Biochemist: The target is a DUF7660 domain-containing protein from the Terrabacteria group: MLRGRDQVLDALDELLAELRAYAAWENSTLETFLDAFAALLGSIENAYVNSGRPVPDDAWAVVADAVRGARFYE

The starting antibody Fv is: VH: EVQLVQSGAEVKKPGASVKVSCKASGYISPKRVMHWVRQAPGQGLEWIGGIIPAYGDTYYRRKFQGRVTMTADTSTSTVYMELSSLRSEDTAVYYCARLPPLISIGPDGVDYWGQGTLVTVSS VL: DVQVTQSPSSLSASVGDRVTITCRSSQSLEIWLGLNGLSWYLHKPGKAPQLLIYDASNRASGVPDRFSGSGSGTDFTLTISSLQPEDFATYYCLQRYSPEATFGQGTKVEIK

Computed backbone of the complex, before any changes:
Amino acid sequence: MLRGRDQVLDALDELLAELRAYAAWENSTLETFLDAFAALLGSIENAYVNSGRPVPDDAWAVVADAVRGARFYE
Amino acid sequence: EVQLVQSGAEVKKPGASVKVSCKASGYISPKRVMHWVRQAPGQGLEWIGGIIPAYGDTYYRRKFQGRVTMTADTSTSTVYMELSSLRSEDTAVYYCARLPPLISIGPDGVDYWGQGTLVTVSS
Amino acid sequence: DVQVTQSPSSLSASVGDRVTITCRSSQSLEIWLGLNGLSWYLHKPGKAPQLLIYDASNRASGVPDRFSGSGSGTDFTLTISSLQPEDFATYYCLQRYSPEATFGQGTKVEIK
């Protein structure tokens, strides 16, 4: 059982719904999205610090945030 | 130190096209958007669009869609903006710029602006 | 389309005055992790715009601490705590809403 996994699945479902509705993303190709996701995930602790938020203990929550951020991270 | 250096002033007739260049000196990531902004005399700043040089993805404000083309040459660290079917209201100073990103996770308190390129459209 | 409205369009002030400029977006600018895609610029004729504030409240590098930004969501404020002679300029908010950007119409700060 992978506790917390639904957070990532929910993020992916949200993004798929956006794509099907032709939402405007900065990173709307597979290559740009994956590149942004990898880069964001590698440094995401800074985003929590910059926003005055604690770094989540739950890695699933961190990955879900990175999935959502990858739409626009540059 | 990074500088954005733009091509020189241009005088054009209505109906012509203009192509403005913007060259980066020093390192600037080709994976971030380079934006174009203009200011007509007596008017405010107006965003035109942007390009991600590494990928060639472009984003244009609707009012310029069909008249503007942005391209990049990453081997020379240069981006271009071409505006066609020029009208007198296109007279403006045109800037290339790195604007603050939508999502900021680092010390993003530095942006870069070109010196501006005056484009005058007159008969 | 996201609309951005600045207030006031112009103001007259003296050196040492406290100046407050507001920017209102037609949609929330909170996109991700509470970050706001709003920046403030200073612009003088013949010069490139100068970044003052990014992400609503973060001062850009080298910007004096008399400049501060506040607000979230739809309502944002730039405050100059004690106006200096070099601060007479036009101020713009810039809204980023993926992937586009929109400047406010500007606020001209003039010497009284």

Structural biologist: All the structures and binding effects we discuss are computed predictions, not experimental findings.

Biochemist: Numbering each chain sequentially, the first step is heavy-chain K31R. True or false: it would favor binding.

Structural biologist: False; it is predicted to disfavor binding. Lys31 in CDR-H1 rests against target Asp35 and forms a salt bridge with it. Arginine keeps the charge, but the variant cannot be placed reliably on the target, so the cause is unclear. The starting design remains the current lead.

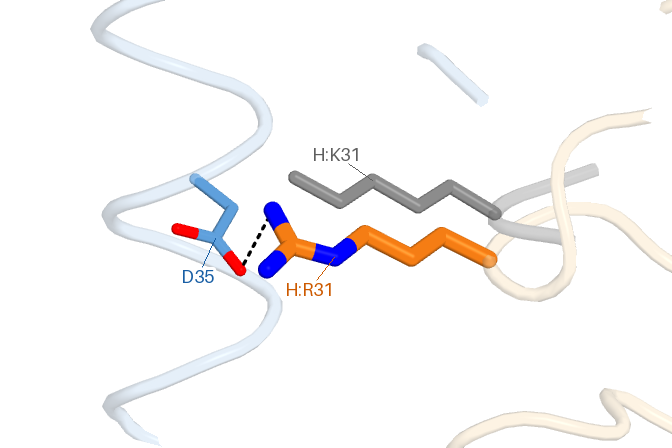
Heavy-chain K31R beside target Asp35, with the old side chain gray, the new one orange and the target blue. In every panel, a dashed line is a polar contact in that particular model; the text counts only contacts that most of the models share.

Biochemist: Rate light-chain W32H as positive, negative or null for affinity.

Structural biologist: Negative, the prediction says. Trp32 in CDR-L1 lies against target Leu40, Ile44, Ala47, Asp65, Arg68 and Gly69, and hydrogen-bonds to the Asp65 backbone. The variant has no dependable modelled structure, but a smaller, more polar ring probably cannot cover that helical surface.

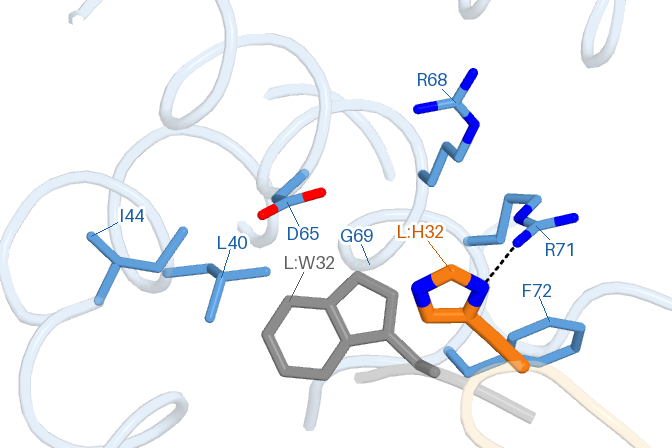
Light-chain W32H among target residues including Leu40, Ile44, Asp65 and Arg68.

Biochemist: Is heavy-chain L102K predicted to be the better binder?

Structural biologist: No, predicted comparable. Like leucine, lysine at this CDR-H3 position contacts target Phe72, and it adds a salt bridge to target Glu26 and a backbone hydrogen bond to Glu74. Light-chain Ser98, however, loses its bond to the target Ala24 backbone. The changes may offset one another, and leucine stays.

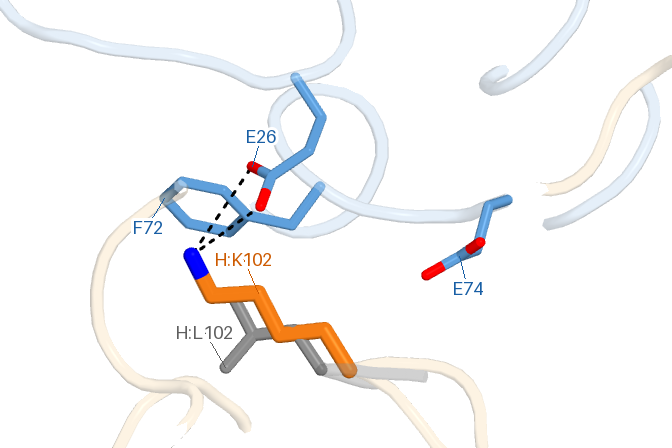
Heavy-chain L102K with target Glu26, Phe72 and Glu74.

Biochemist: Say what heavy-chain V33R does to the interaction.

Structural biologist: It greatly tightens the predicted interaction. Val33 in CDR-H1 offers only a backbone hydrogen bond to target Glu74. Arginine keeps that and reaches target Glu26, forming a salt bridge and a hydrogen bond to its backbone. Heavy-chain Tyr59 shifts from target Glu26 to Ala24, and heavy-chain Lys31 loses its packing against target Asp35. Pairing with the acidic loop apparently outweighs those losses, and this becomes the current lead.

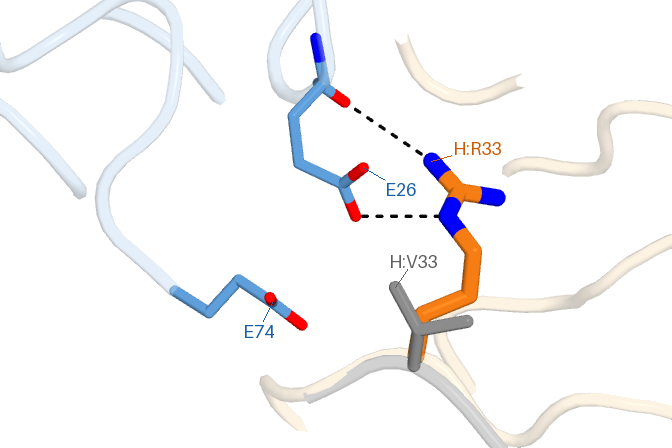
Heavy-chain V33R with target Glu26 and Glu74.

Biochemist: True or false: relative to the current lead, light-chain L33Y/G34Y would favor binding.

Structural biologist: False; weaker binding is expected. In CDR-L1, Leu33 contacts target Tyr48 and its backbone bonds to target Arg53, which the neighboring Gly34 only grazes. Both tyrosines lean on Arg53, and Tyr33 reaches target Asp65, but the Tyr48 contact and the hydrogen bond go. Light-chain Trp32 also trades target Leu40 for Tyr48. The added bulk may unsettle the loop, though neither mutation can be blamed alone.

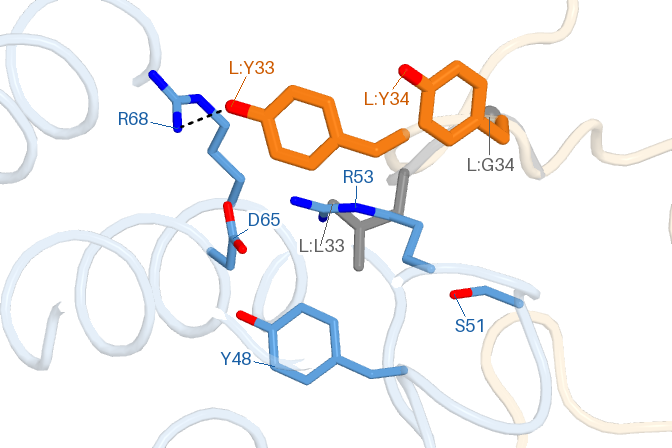
Light-chain L33Y/G34Y near target Tyr48, Arg53 and Asp65.

Biochemist: How would you rate heavy-chain I105L: positive, negative or null?

Structural biologist: Null, as modelled. Both side chains at this CDR-H3 position contact target Ala47 and Tyr73. Leucine exchanges target Asn46 for Leu40 and Ser43, and its backbone bonds to target Asn50. The patch seems to accept either aliphatic shape, so isoleucine stays.

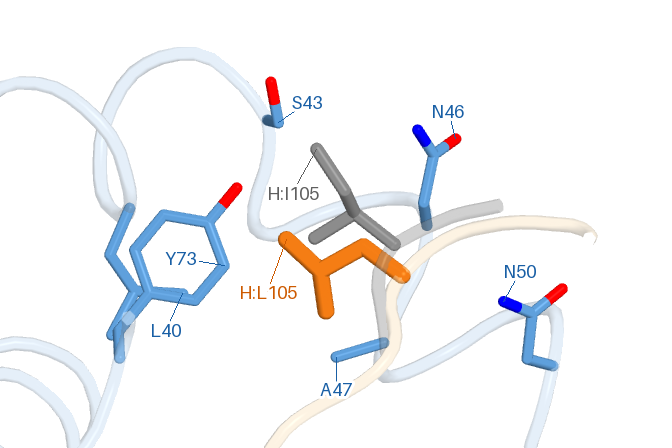
Heavy-chain I105L with target Leu40, Ser43, Asn46, Ala47, Asn50 and Tyr73.

Biochemist: Is heavy-chain D57N with light-chain R96K predicted to bind better?

Structural biologist: No, predicted about the same, and neither is kept. Asp57 in CDR-H2 merely brushes target Glu26, Ser28, Thr29 and Thr32, and asparagine brushes the last three. In CDR-L3, lysine preserves the salt bridge from Arg96 to target Glu74, so the interface chemistry changes little.

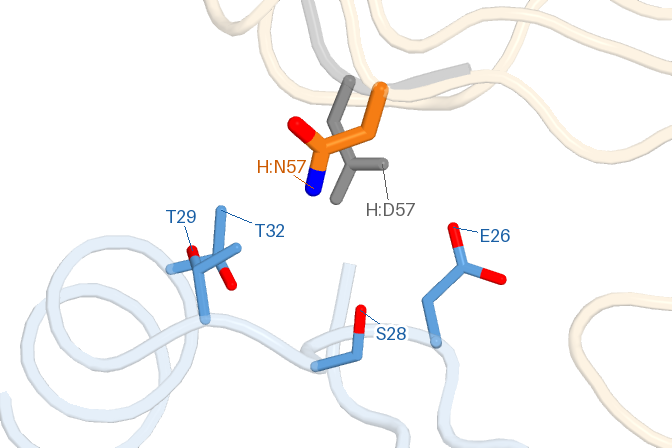
Heavy-chain D57N near target Glu26, Ser28, Thr29 and Thr32.

Biochemist: What does light-chain Y97R/S98G do to the interaction?

Structural biologist: It tightens it, by prediction, and both mutations join the current lead. These CDR-L3 residues only skim the target: position 97 at Phe72 and now also Ala24, position 98 at Ala24 and Glu26 and now also Phe72. Such faint contacts don't explain the gain. Positive charge near an acidic region or glycine's flexibility might help.

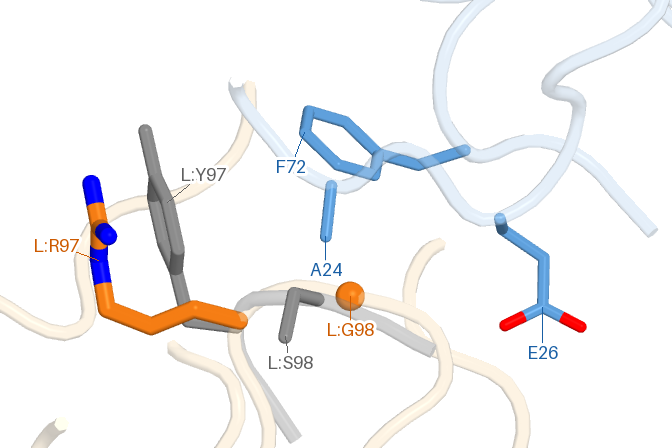
Light-chain Y97R/S98G with target Ala24, Glu26 and Phe72.

Biochemist: True or false: heavy-chain R33N would favor binding.

Structural biologist: False; it is computed to bind less well. Asparagine hydrogen-bonds to target Glu26 and, through its backbone, to Glu74, but lacks arginine's salt bridge and its hold on the Glu26 backbone. New packing elsewhere, including heavy-chain Pro101 against target Glu74, apparently cannot replace the charge pair.

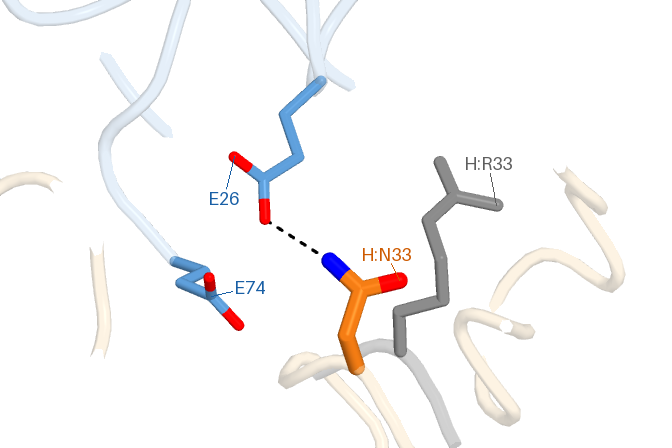
Heavy-chain R33N with target Glu26 and Glu74.

Biochemist: Rate heavy-chain R32K/I103A for affinity.

Structural biologist: Negative is the prediction. Lys32 sits against target Glu74 as arginine does. In CDR-H3, Ile103 covers target Gly69, Phe72 and Tyr73, whereas alanine scarcely reaches the two rings. Despite some new contacts elsewhere, lost hydrophobic packing is a plausible cause, though the pair leaves each mutation's share unknown.

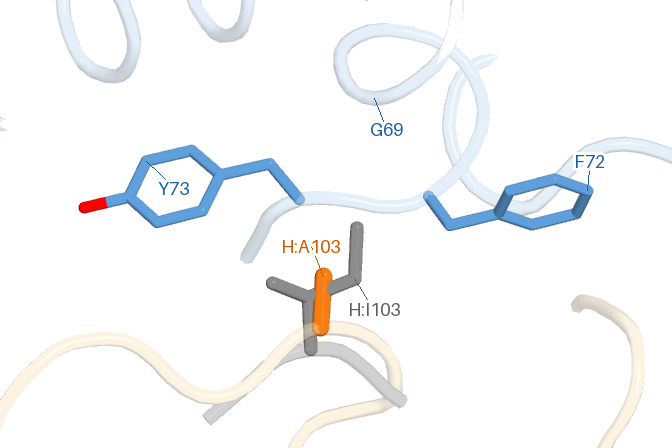
Heavy-chain I103A with target Gly69, Phe72 and Tyr73.

Biochemist: Is the heavy-chain R33E variant predicted to be the better binder?

Structural biologist: No, predicted far worse. Arginine's bonds to target Glu26 disappear, and although the new residue's backbone bonds to target Glu74, its carboxylate sits close to both glutamates. Repulsion would explain why this costs more than neutral asparagine does. Arginine stays.

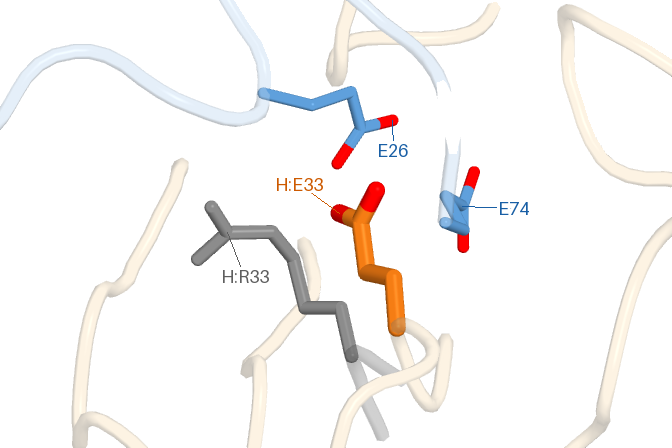
Heavy-chain R33E with target Glu26 and Glu74.

Biochemist: Say what light-chain L35Y does to the interaction.

Structural biologist: It tightens the modelled interaction and joins the current lead. Leu35 in CDR-L1 has no consistent contact, and tyrosine only grazes target Ala47 and Asn50. The benefit may be indirect: heavy-chain Arg32 gains a hydrogen bond to the target Glu74 backbone, heavy-chain Pro101 settles against Glu74, and the heavy-chain Ser104 backbone bonds to Asn50.

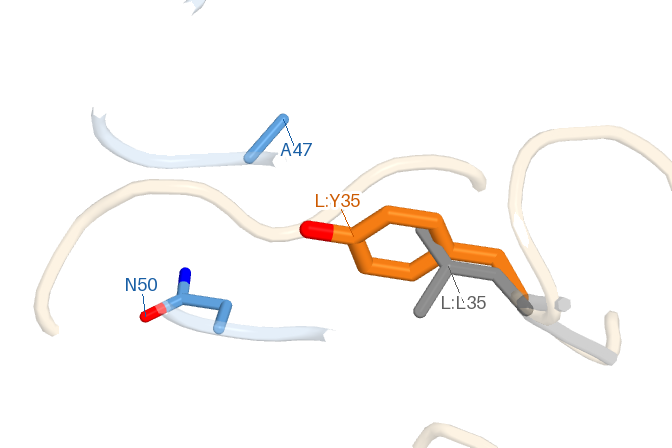
Light-chain L35Y near target Ala47 and Asn50.

Biochemist: True or false: heavy-chain S104Q with light-chain R96L would favor binding.

Structural biologist: False; predicted binding is far weaker. Gln104 keeps serine's backbone bond to target Asn50. Light-chain Arg96, though, here bridges target Glu26 and Glu74, while leucine makes no lasting contact. Heavy-chain Arg33 also loses its bond to the Glu26 backbone. I suspect the missing salt bridges, although R96L is not examined alone.

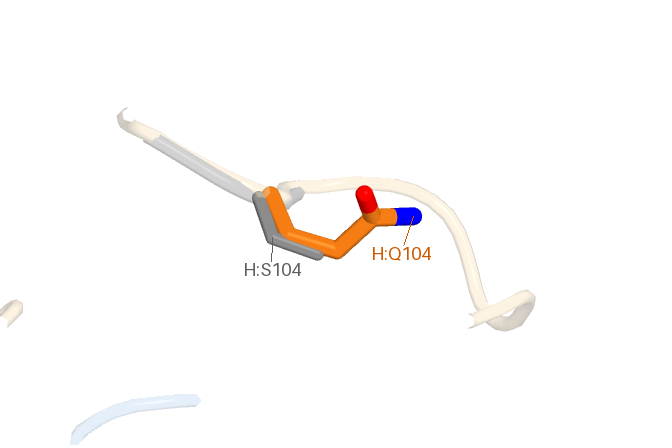
Heavy-chain S104Q, with no target residue near enough to be drawn.

Biochemist: Positive, negative or null for heavy-chain I105L with light-chain G98S?

Structural biologist: Null is expected, so the current lead stands. Leu105 keeps isoleucine's packing and adds target Ser43, but loses the backbone bond to target Asn50. Ser98 turns glycine's faint contacts into a hydrogen bond with target Glu26 and packing against Phe72. Losses elsewhere, including the salt bridge from light-chain Arg96 to Glu26, may cancel those gains.

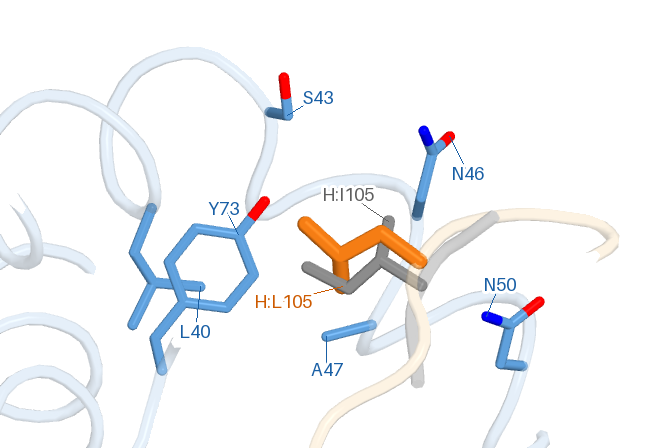
Heavy-chain I105L among target residues including Ser43, Asn46, Ala47, Asn50 and Tyr73.

Biochemist: Is light-chain G98R predicted to be the better binder?

Structural biologist: No, predicted worse. Arginine rests on target Ala24, which glycine only skims, but light-chain Arg96 loses its salt bridge to target Glu26, and heavy-chain Arg32 its bond to the target Glu74 backbone. The serine variant loses these too, but its own bond to Glu26 may compensate in a way arginine does not.

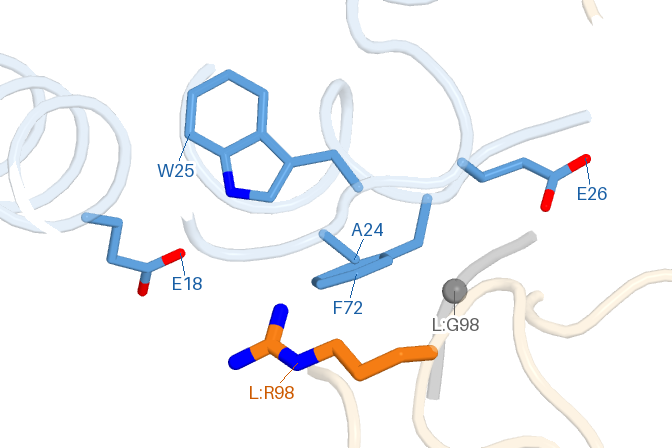
Light-chain G98R near target Ala24, Trp25, Glu26 and Phe72.

Biochemist: Which design ranks highest overall?

Structural biologist: The one carrying heavy-chain V33R and light-chain L35Y/Y97R/S98G, predicted to bind far better than the start, with a confidently modelled interface: VH: EVQLVQSGAEVKKPGASVKVSCKASGYISPKRRMHWVRQAPGQGLEWIGGIIPAYGDTYYRRKFQGRVTMTADTSTSTVYMELSSLRSEDTAVYYCARLPPLISIGPDGVDYWGQGTLVTVSS VL: DVQVTQSPSSLSASVGDRVTITCRSSQSLEIWLGYNGLSWYLHKPGKAPQLLIYDASNRASGVPDRFSGSGSGTDFTLTISSLQPEDFATYYCLQRRGPEATFGQGTKVEIK

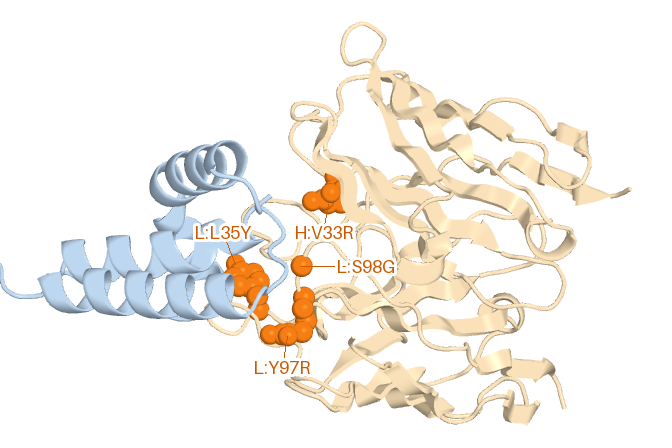
The whole final complex, with the target pale blue, the binder pale orange and side chains that differ from the start as orange spheres.

Biochemist: So what does this target want from a binder?

Structural biologist: The predictions favor well-placed positive charge facing target Glu26 and Glu74. That means arginine at heavy-chain 33 and, on the evidence of paired mutations, arginine or lysine at light-chain 96. Opposite target Asp35, they prefer lysine to arginine at heavy-chain 31.

They also favor hydrophobic cover for the target's helices and Tyr73: tryptophan at light-chain 32, probably isoleucine at heavy-chain 103, and isoleucine or leucine at heavy-chain 105. At the rim, light-chain Tyr35 and the Arg97/Gly98 pair are favored despite little direct contact.

They argue against a neutral or, above all, acidic residue at heavy-chain 33, and against paired tyrosines at light-chain 33 and 34. Nor is positive charge predicted to help everywhere: lysine at heavy-chain 102 brings no gain, and arginine at light-chain 98 appears to disturb a salt bridge already in place.